# Substitutions in a minibinder against a bacterial Rrf2 family transcriptional regulator

Target, an Rrf2 family transcriptional regulator: MRLSAKADYACLAMLELAATMDATQPTRIKAIADTHQIPQRFLVQILLQLKTSGLVKSVRGASGGYNLARKPENISIADVIRAVDDRALAAPEDTNFQTSSSIVNALSKTWKQVHTEQLRILEKLSLAEILRRANAENVSSYQI

Starting minibinder: NSPEAEANQPVDQDWVDKVEDLHEQAIRMGNKALVKRIIDAVAFYPGDLEDAEQEIKKMVEAA

Computed backbone of the complex, before any changes:
């Protein structure tokens, strides 16, 4: 599976919001965009999709920005991907073969099994876990 | 100026606030097509929100 650029940017935006959740003010669009090199208008579109899915909340005005709507441990990577690409994690469609055979059935079941495992992995990966791994990488870099 | 250069320009906070207000209104109305139209318009042309704004006004007046 290859994720779209939008899905990658959405994950980065959500991880940035998770990393700044203890701040006294909402995280600004410019801060997210500059940190992760996301075009600002594209980021606004992504944030609207995330808000539509109930993953973020917006705050208006000069002190405005965005916050997570749920705790990072309760948001999976799968949640984020579905919010910005609702077909990315859809189950494989049946083939358009005109015949059915034991080989076609075995291959179809194989693809469904691969999809099931893919989904299981992505559903178990929370934003909190990804941040925990990122912090572990920083500690390793300092010890070198 | 290329389309990528246009998309990379800083956004105006007043524009962001208007976008968010239209989006919330469309959600409150339960109009998924309008929500999608607002989301799609934002990526390319901020001025494309005029049609969404007029559609919301028509629905509010009809209610």
């Amino acid at each position: 599976m290859r994720l779209s650029a939008k899905a990658d940017y959405a994950c980065l935006a959500m991880l940035e919001l998770a990393a700044t959740m203890d701040a006294t003010q909402p995280t600004r669009i410019k801060a997210i965009a500059d940190t992760h090199q996301i075009p600002q208008r594209f980021l606004v579109q992504i944030l609207l999709q995330l808000k539509t899915s109930g993953l973020v909340k917006s705050v208006r005005g000069a002190s405005g920005g965005y916050n997570l709507a749920r705790k990072p441990e309760n948001i999976s990577i799968a949640d984020v991907i579905r919010a910005v690409d609702d077909r990315a994690l859809a189950a494989p469609e049946d083939t358009n073969f005109q015949t059915s055979s034991s080989i076609v059935n075995a291959l179809s079941k194989t693809w469904k099994q691969v999809h099931t495992e893919q989904l299981r992995i992505l559903e178990k990966l929370s934003l909190a876990e990804i941040l925990r791994r990122a912090n572990a990488e920083n500690v390793s870099s300092y010890q070198i | 100026n290329s389309p990528e250069a246009e998309a990379n320009q800083p956004v105006d906070q007043d524009w962001v606030d208007k976008v968010e207000d239209l989006h919330e209104q469309a959600i409150r109305m339960g109009n998924k097509a309008l929500v999608k139209r607002i989301i799609d318009a934002v990526a390319f042309y901020p001025g494309d929100l005029e049609d969404a704004e007029q559609e919301i006004k028509k629905m509010v007046e009809a209610a």

All structures and binding effects described here were computed, and none was measured.

## Helix 1 and the start of helix 2

The first candidate, N8D+Q13E, was predicted to leave binding about the same. In binder helix 1, D8 still lay against target P39 and added a hydrogen bond to the backbone of target Q40. In helix 2, Q13 had only grazed target G61, whereas E13 formed a salt bridge with target R28. Exposed polar groups must give up water to pair, which may have cancelled the gain. The starting design remained the incumbent.

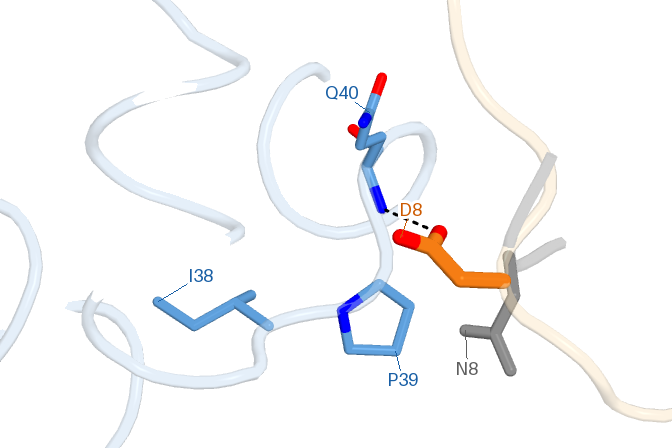
N8D beside target I38, P39 and Q40, with the old side chain in gray, the new one in orange and target residues in blue. Here and below, any dashes link polar atoms that lie close in one sampled model; only those that persist from model to model count as bonds in the text.

A7E was expected neither to help nor to hurt. The helix 1 alanine had brushed target P39, Q40 and R41, and the longer glutamate found no lasting partner. It was not kept.

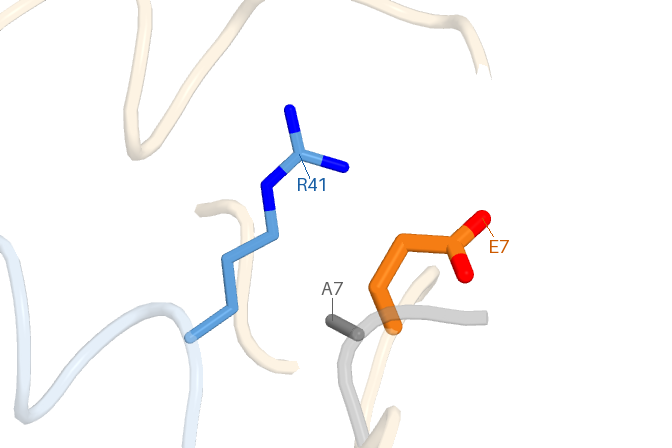
A7E, shown with target R41.

## Helix 3 and the loops

V42K was predicted to impair binding severely. This helix 3 valine had rested on target V44 and Q45, and with lysine the binder could not be placed reliably. A long, charged side chain probably suited this snug, partly nonpolar site poorly.

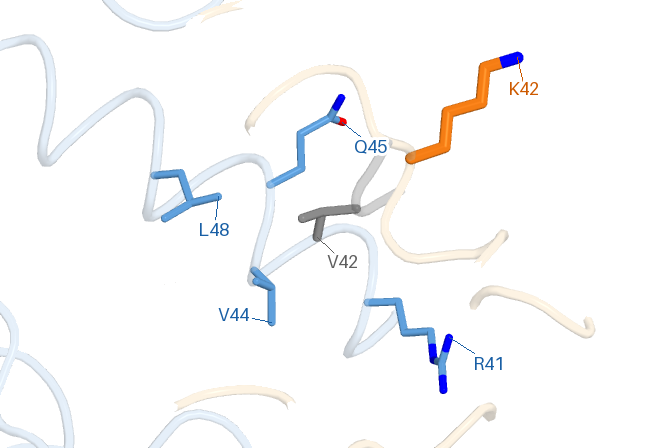
V42K with target R41, V44, Q45 and L48.

P46Q made no appreciable difference to predicted binding and was set aside. The proline, in the loop after helix 3, had only skimmed target R41, and glutamine made no consistent contact, so there was apparently little to lose.

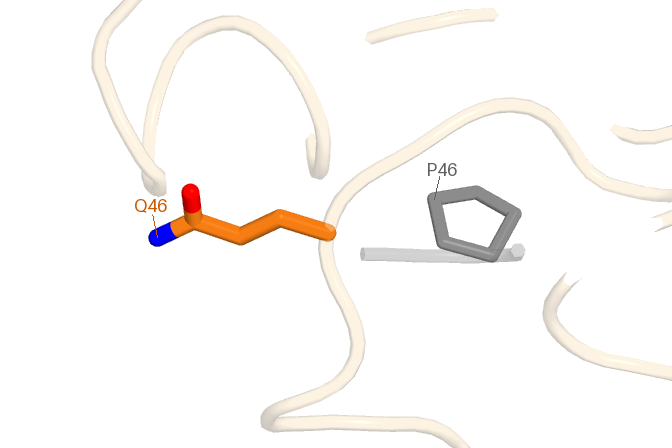
P46Q, with the old binder laid onto the new pose and no target residue close enough to draw.

V11L was expected to hurt binding. From the loop between helices 1 and 2, V11 had nestled against target Q40, R41 and V44 and made a backbone hydrogen bond to Q40. Leucine still touched Q40 and V44 but lost that bond and the R41 contact. Valine branches closer to the backbone, which may have helped hold the loop in shape.

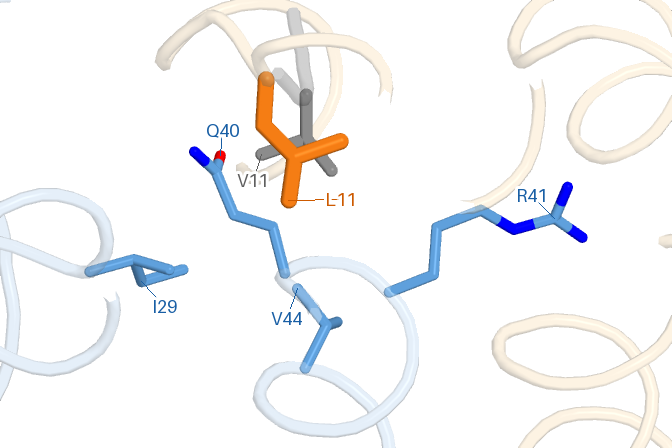
V11L among target I29, Q40, R41 and V44.

F44Y left predicted binding essentially unchanged. The helix 3 phenylalanine had no stable contact with the target, and tyrosine only just reached target Q45. Binder Y45 gained a backbone hydrogen bond to target R41 and binder L49 settled against the same arginine, but the incumbent stayed.

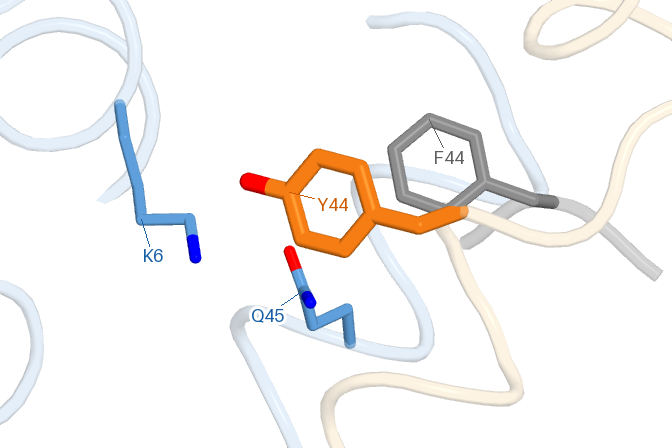
F44Y with target K6 and Q45.

F44L was likewise expected to be neutral and was not kept. Leucine did not engage the target either, although binder V35 picked up a contact with target T52. Position 44 seemed to tolerate these side chains because it contributed little directly.

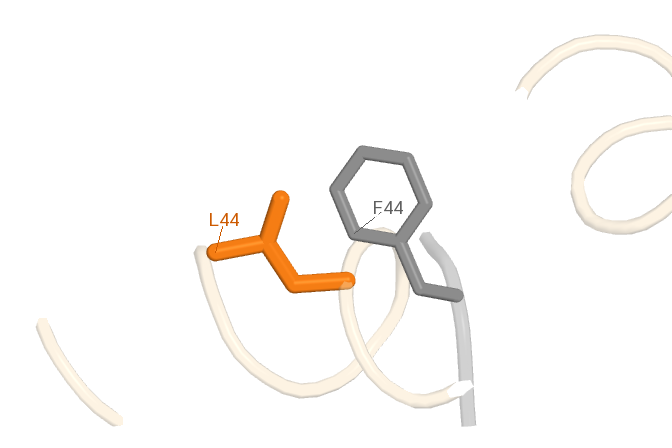
F44L, with no target residue near enough to be drawn.

## The target-facing sides of helices 2 and 3

D17N+H23R, both in helix 2, was predicted to impair binding greatly. D17 had lain along target R60 and hydrogen-bonded to the backbone of target G61, while N17 barely reached R60. H23 had fitted against target L48, K51 and T52. Arginine kept the L48 contact and a hydrogen bond to T52, but brought its positive charge close to K51.

Nearby, binder V19 lost its contact with target L48, and binder E20 lost hydrogen bonds to target S58 and R60. Removing an acid and adding a base plausibly worked against this positively charged patch, though neither substitution was tested alone.

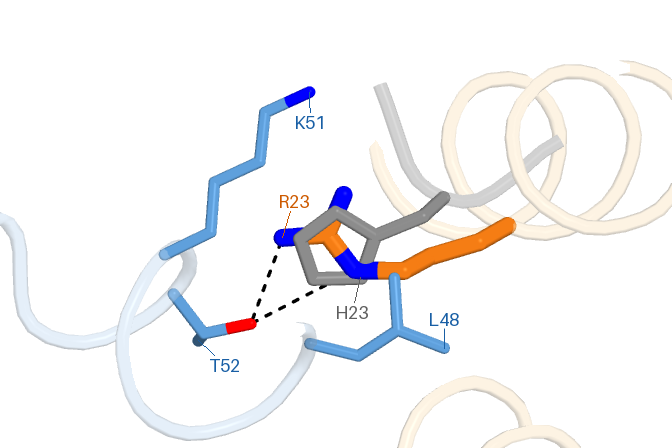
H23R beside target L48, K51 and T52.

V42Y was expected to hurt binding badly. Tyrosine leaned on target R41 and V44, where valine had met V44 and Q45, and binder I39 lost its backbone hydrogen bond to target Q45. Together with the lysine result, this suggested that position 42 had little room for a large side chain, charged or not.

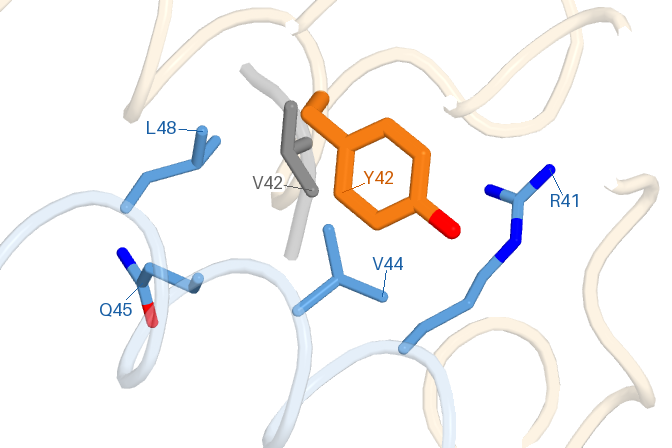
V42Y with target R41, V44, Q45 and L48.

## Helices 1 and 3 around target R41 and Q45

E6W was predicted to have little effect on binding and was not retained. Like the glutamate it replaced in helix 1, tryptophan only grazed target R41. Binder V42 gained a backbone hydrogen bond to that arginine without evident benefit.

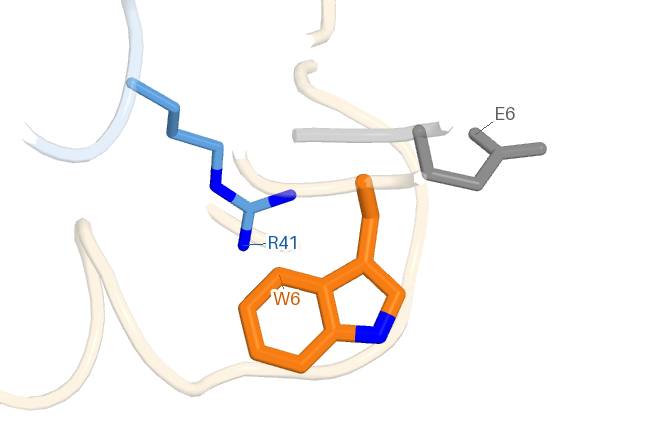
E6W near target R41.

I39Y+V42Y was predicted to impair binding sharply. I39 had sat against target Q45, L48 and Q49, one helical turn from binder V42, and with both tyrosines no reliable bound arrangement emerged. Crowding was a likely cause, but V42Y had already been very damaging alone, so the share due to I39Y was unclear.

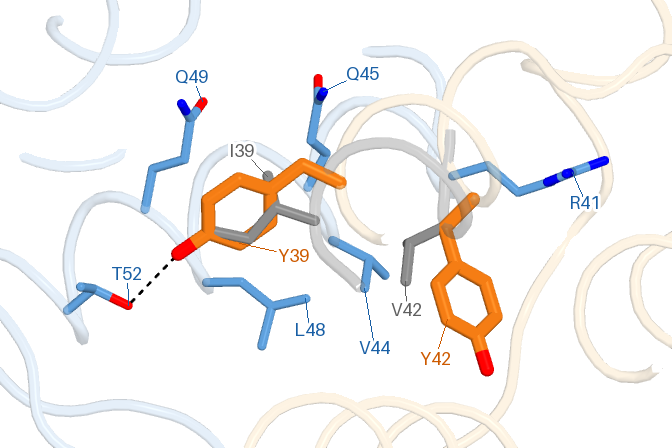
I39Y+V42Y with target R41, V44, Q45, L48, Q49 and T52.

E6I was predicted to improve binding, and this candidate became the incumbent. Isoleucine made only glancing contact with target R41, as glutamate had, so the contacts did not explain the gain. Simply removing the charge seemed insufficient, since tryptophan had done that too.

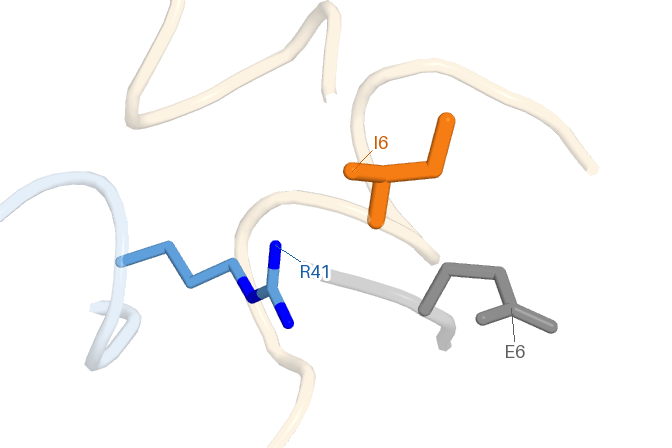
E6I near target R41.

## The first loop and the surfaces facing target I29, Q45 and R60

V11I+D21L was expected to hurt binding relative to the E6I incumbent. Isoleucine preserved the backbone hydrogen bond to target Q40 but traded contact with target R41 for target I29. In helix 2, L21 gave up the salt bridge from D21 to target R60 and found nothing in its place, while binder E20 lost its backbone hydrogen bond to R60. The missing charge pair was a plausible cause, although the loop change could also have contributed.

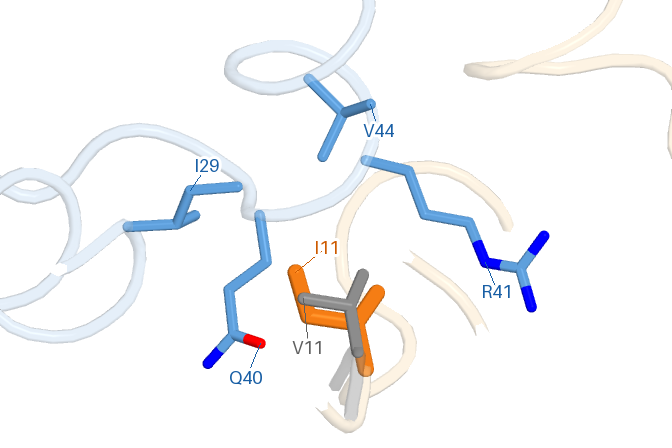
V11I among target I29, Q40, R41 and V44.

D17E+A43V was expected to help binding, and both substitutions joined E6I in the incumbent. E17 kept the aspartate's charge and its contacts with target R60 and the G61 backbone. In helix 3, V43 met target F42 and Q45, as alanine had in the previous incumbent, but offered more nonpolar surface.

Binder Q9, V11 and E20 gained contacts with target R41, V44 and L48, respectively. Meanwhile, binder W15 came off target R41, and E20 lost its packing and backbone hydrogen bond with target R60. The slightly larger side chains may have reseated the interface, but this candidate alone could not apportion the credit.

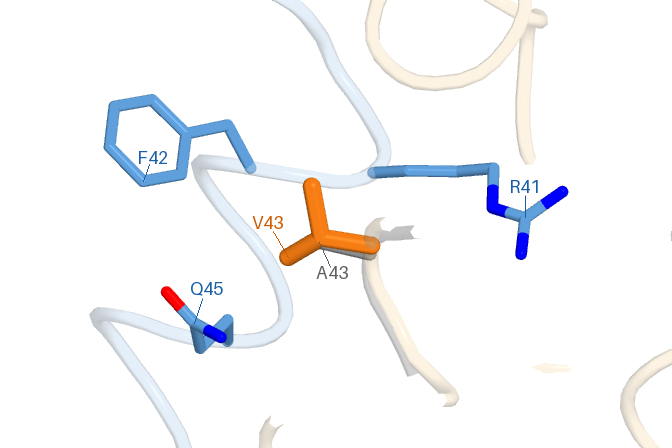
A43V beside target R41, F42 and Q45.

I6K+V16F was predicted to impair binding by a wide margin. K6 remained at the fringe of target R41, now with a like charge. In helix 2, V16 had touched target I29, while phenylalanine also reached target V44, L48 and Y66.

The surrounding contacts shifted too. Among the gains was a salt bridge from binder E24 to target R60, but binder Q9 and A41 lost interactions with target R41, and binder I27 left target T52. The ring may have wedged the surfaces out of register, or replacing I6 may have been costly. Either way, touching more target residues did not ensure a better design.

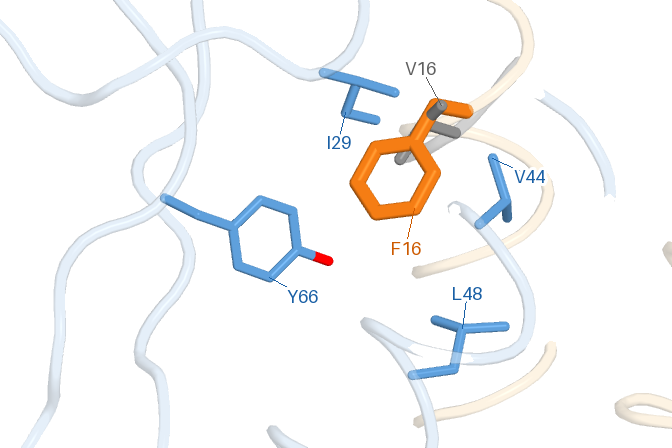
V16F with target I29, V44, L48 and Y66.

E17D, which restored the starting residue while retaining V43, was expected to hurt binding. Aspartate made the same kinds of contact with target R60 and G61, but its neighbors changed. Binder E20 exchanged its hydrogen bond to target S58 and salt bridge with R60 for packing against both and a backbone hydrogen bond to R60. Binder I27 also lost target T52. This single substitution showed that E17 mattered in this background, perhaps because its extra methylene let helix 2 sit more favorably. E17 stayed.

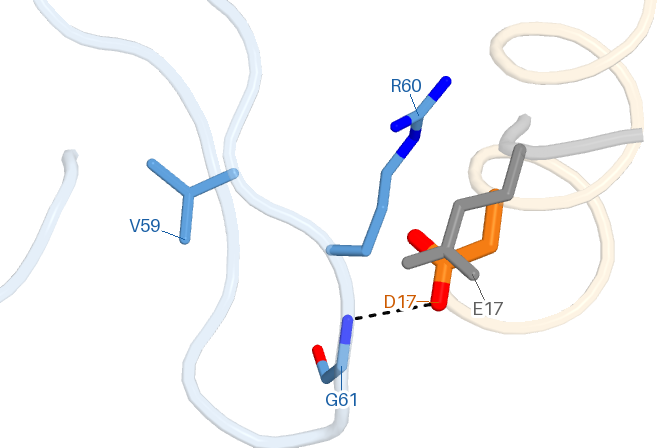
E17D beside target V59, R60 and G61.

## Helix 3 against target Q45, L48 and Q49

I39L was predicted to improve binding and was carried forward. Leucine kept the backbone hydrogen bond to target Q45 and the contacts with target Q45, L48 and Q49, while binder L49 came away from target R41. These contacts offered no clear explanation. Leucine generally favors a helix more than isoleucine does, and its different branching may have fitted better.

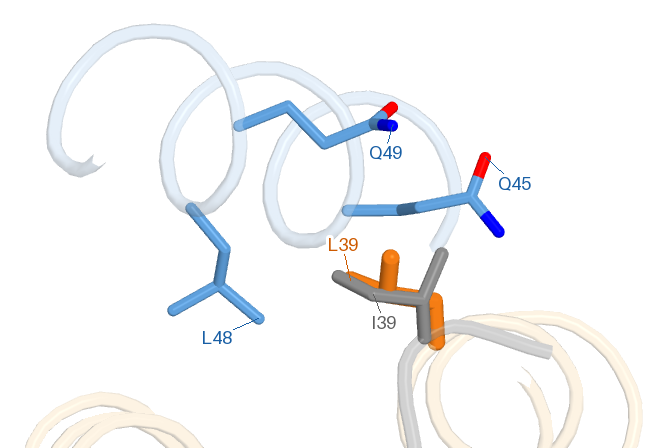
I39L with target Q45, L48 and Q49.

## The interface as a whole

The best design overall carried E6I+D17E+I39L+A43V. It was predicted to bind far better than the starting design, and its interface was modelled with confidence.

Final minibinder: NSPEAIANQPVDQDWVEKVEDLHEQAIRMGNKALVKRILDAVVFYPGDLEDAEQEIKKMVEAA

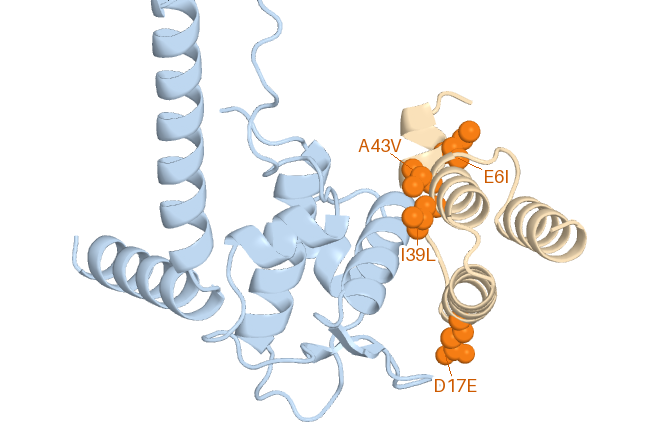
The whole final complex, with the target in pale blue, the binder in pale orange and the side chains that differ from the start as orange spheres.

Against the target helix running from Q40 to T52, the predictions favored modestly sized aliphatic side chains on the binder: leucine at 39 and valine at 11, 42 and 43, although the benefit of V43 alone was not established. Binder W15, H23 and I27 extended that packing, and V16 covered target I29. Hydrogen bonds from the binder backbone to target Q40, R41 and Q45 completed this side of the modelled interface.

Opposite target K51 and R60, the predictions favored an acidic face on helix 2, made of E17, E20, D21 and E24, with glutamate preferred over aspartate at 17. Binder E20 also hydrogen-bonded to target S58 and Y66. At the edge, isoleucine was favored at binder position 6 for no evident reason, while the substitutions tried at 7, 8, 13, 44 and 46 mattered little.

The clearest things to avoid, by these predictions, were a long or bulky side chain at binder position 42 and leucine at 11. Paired substitutions gave less certain warnings against aromatic rings at 16 or 39, positive charge at 6 or 23, and loss of the acids facing target R60.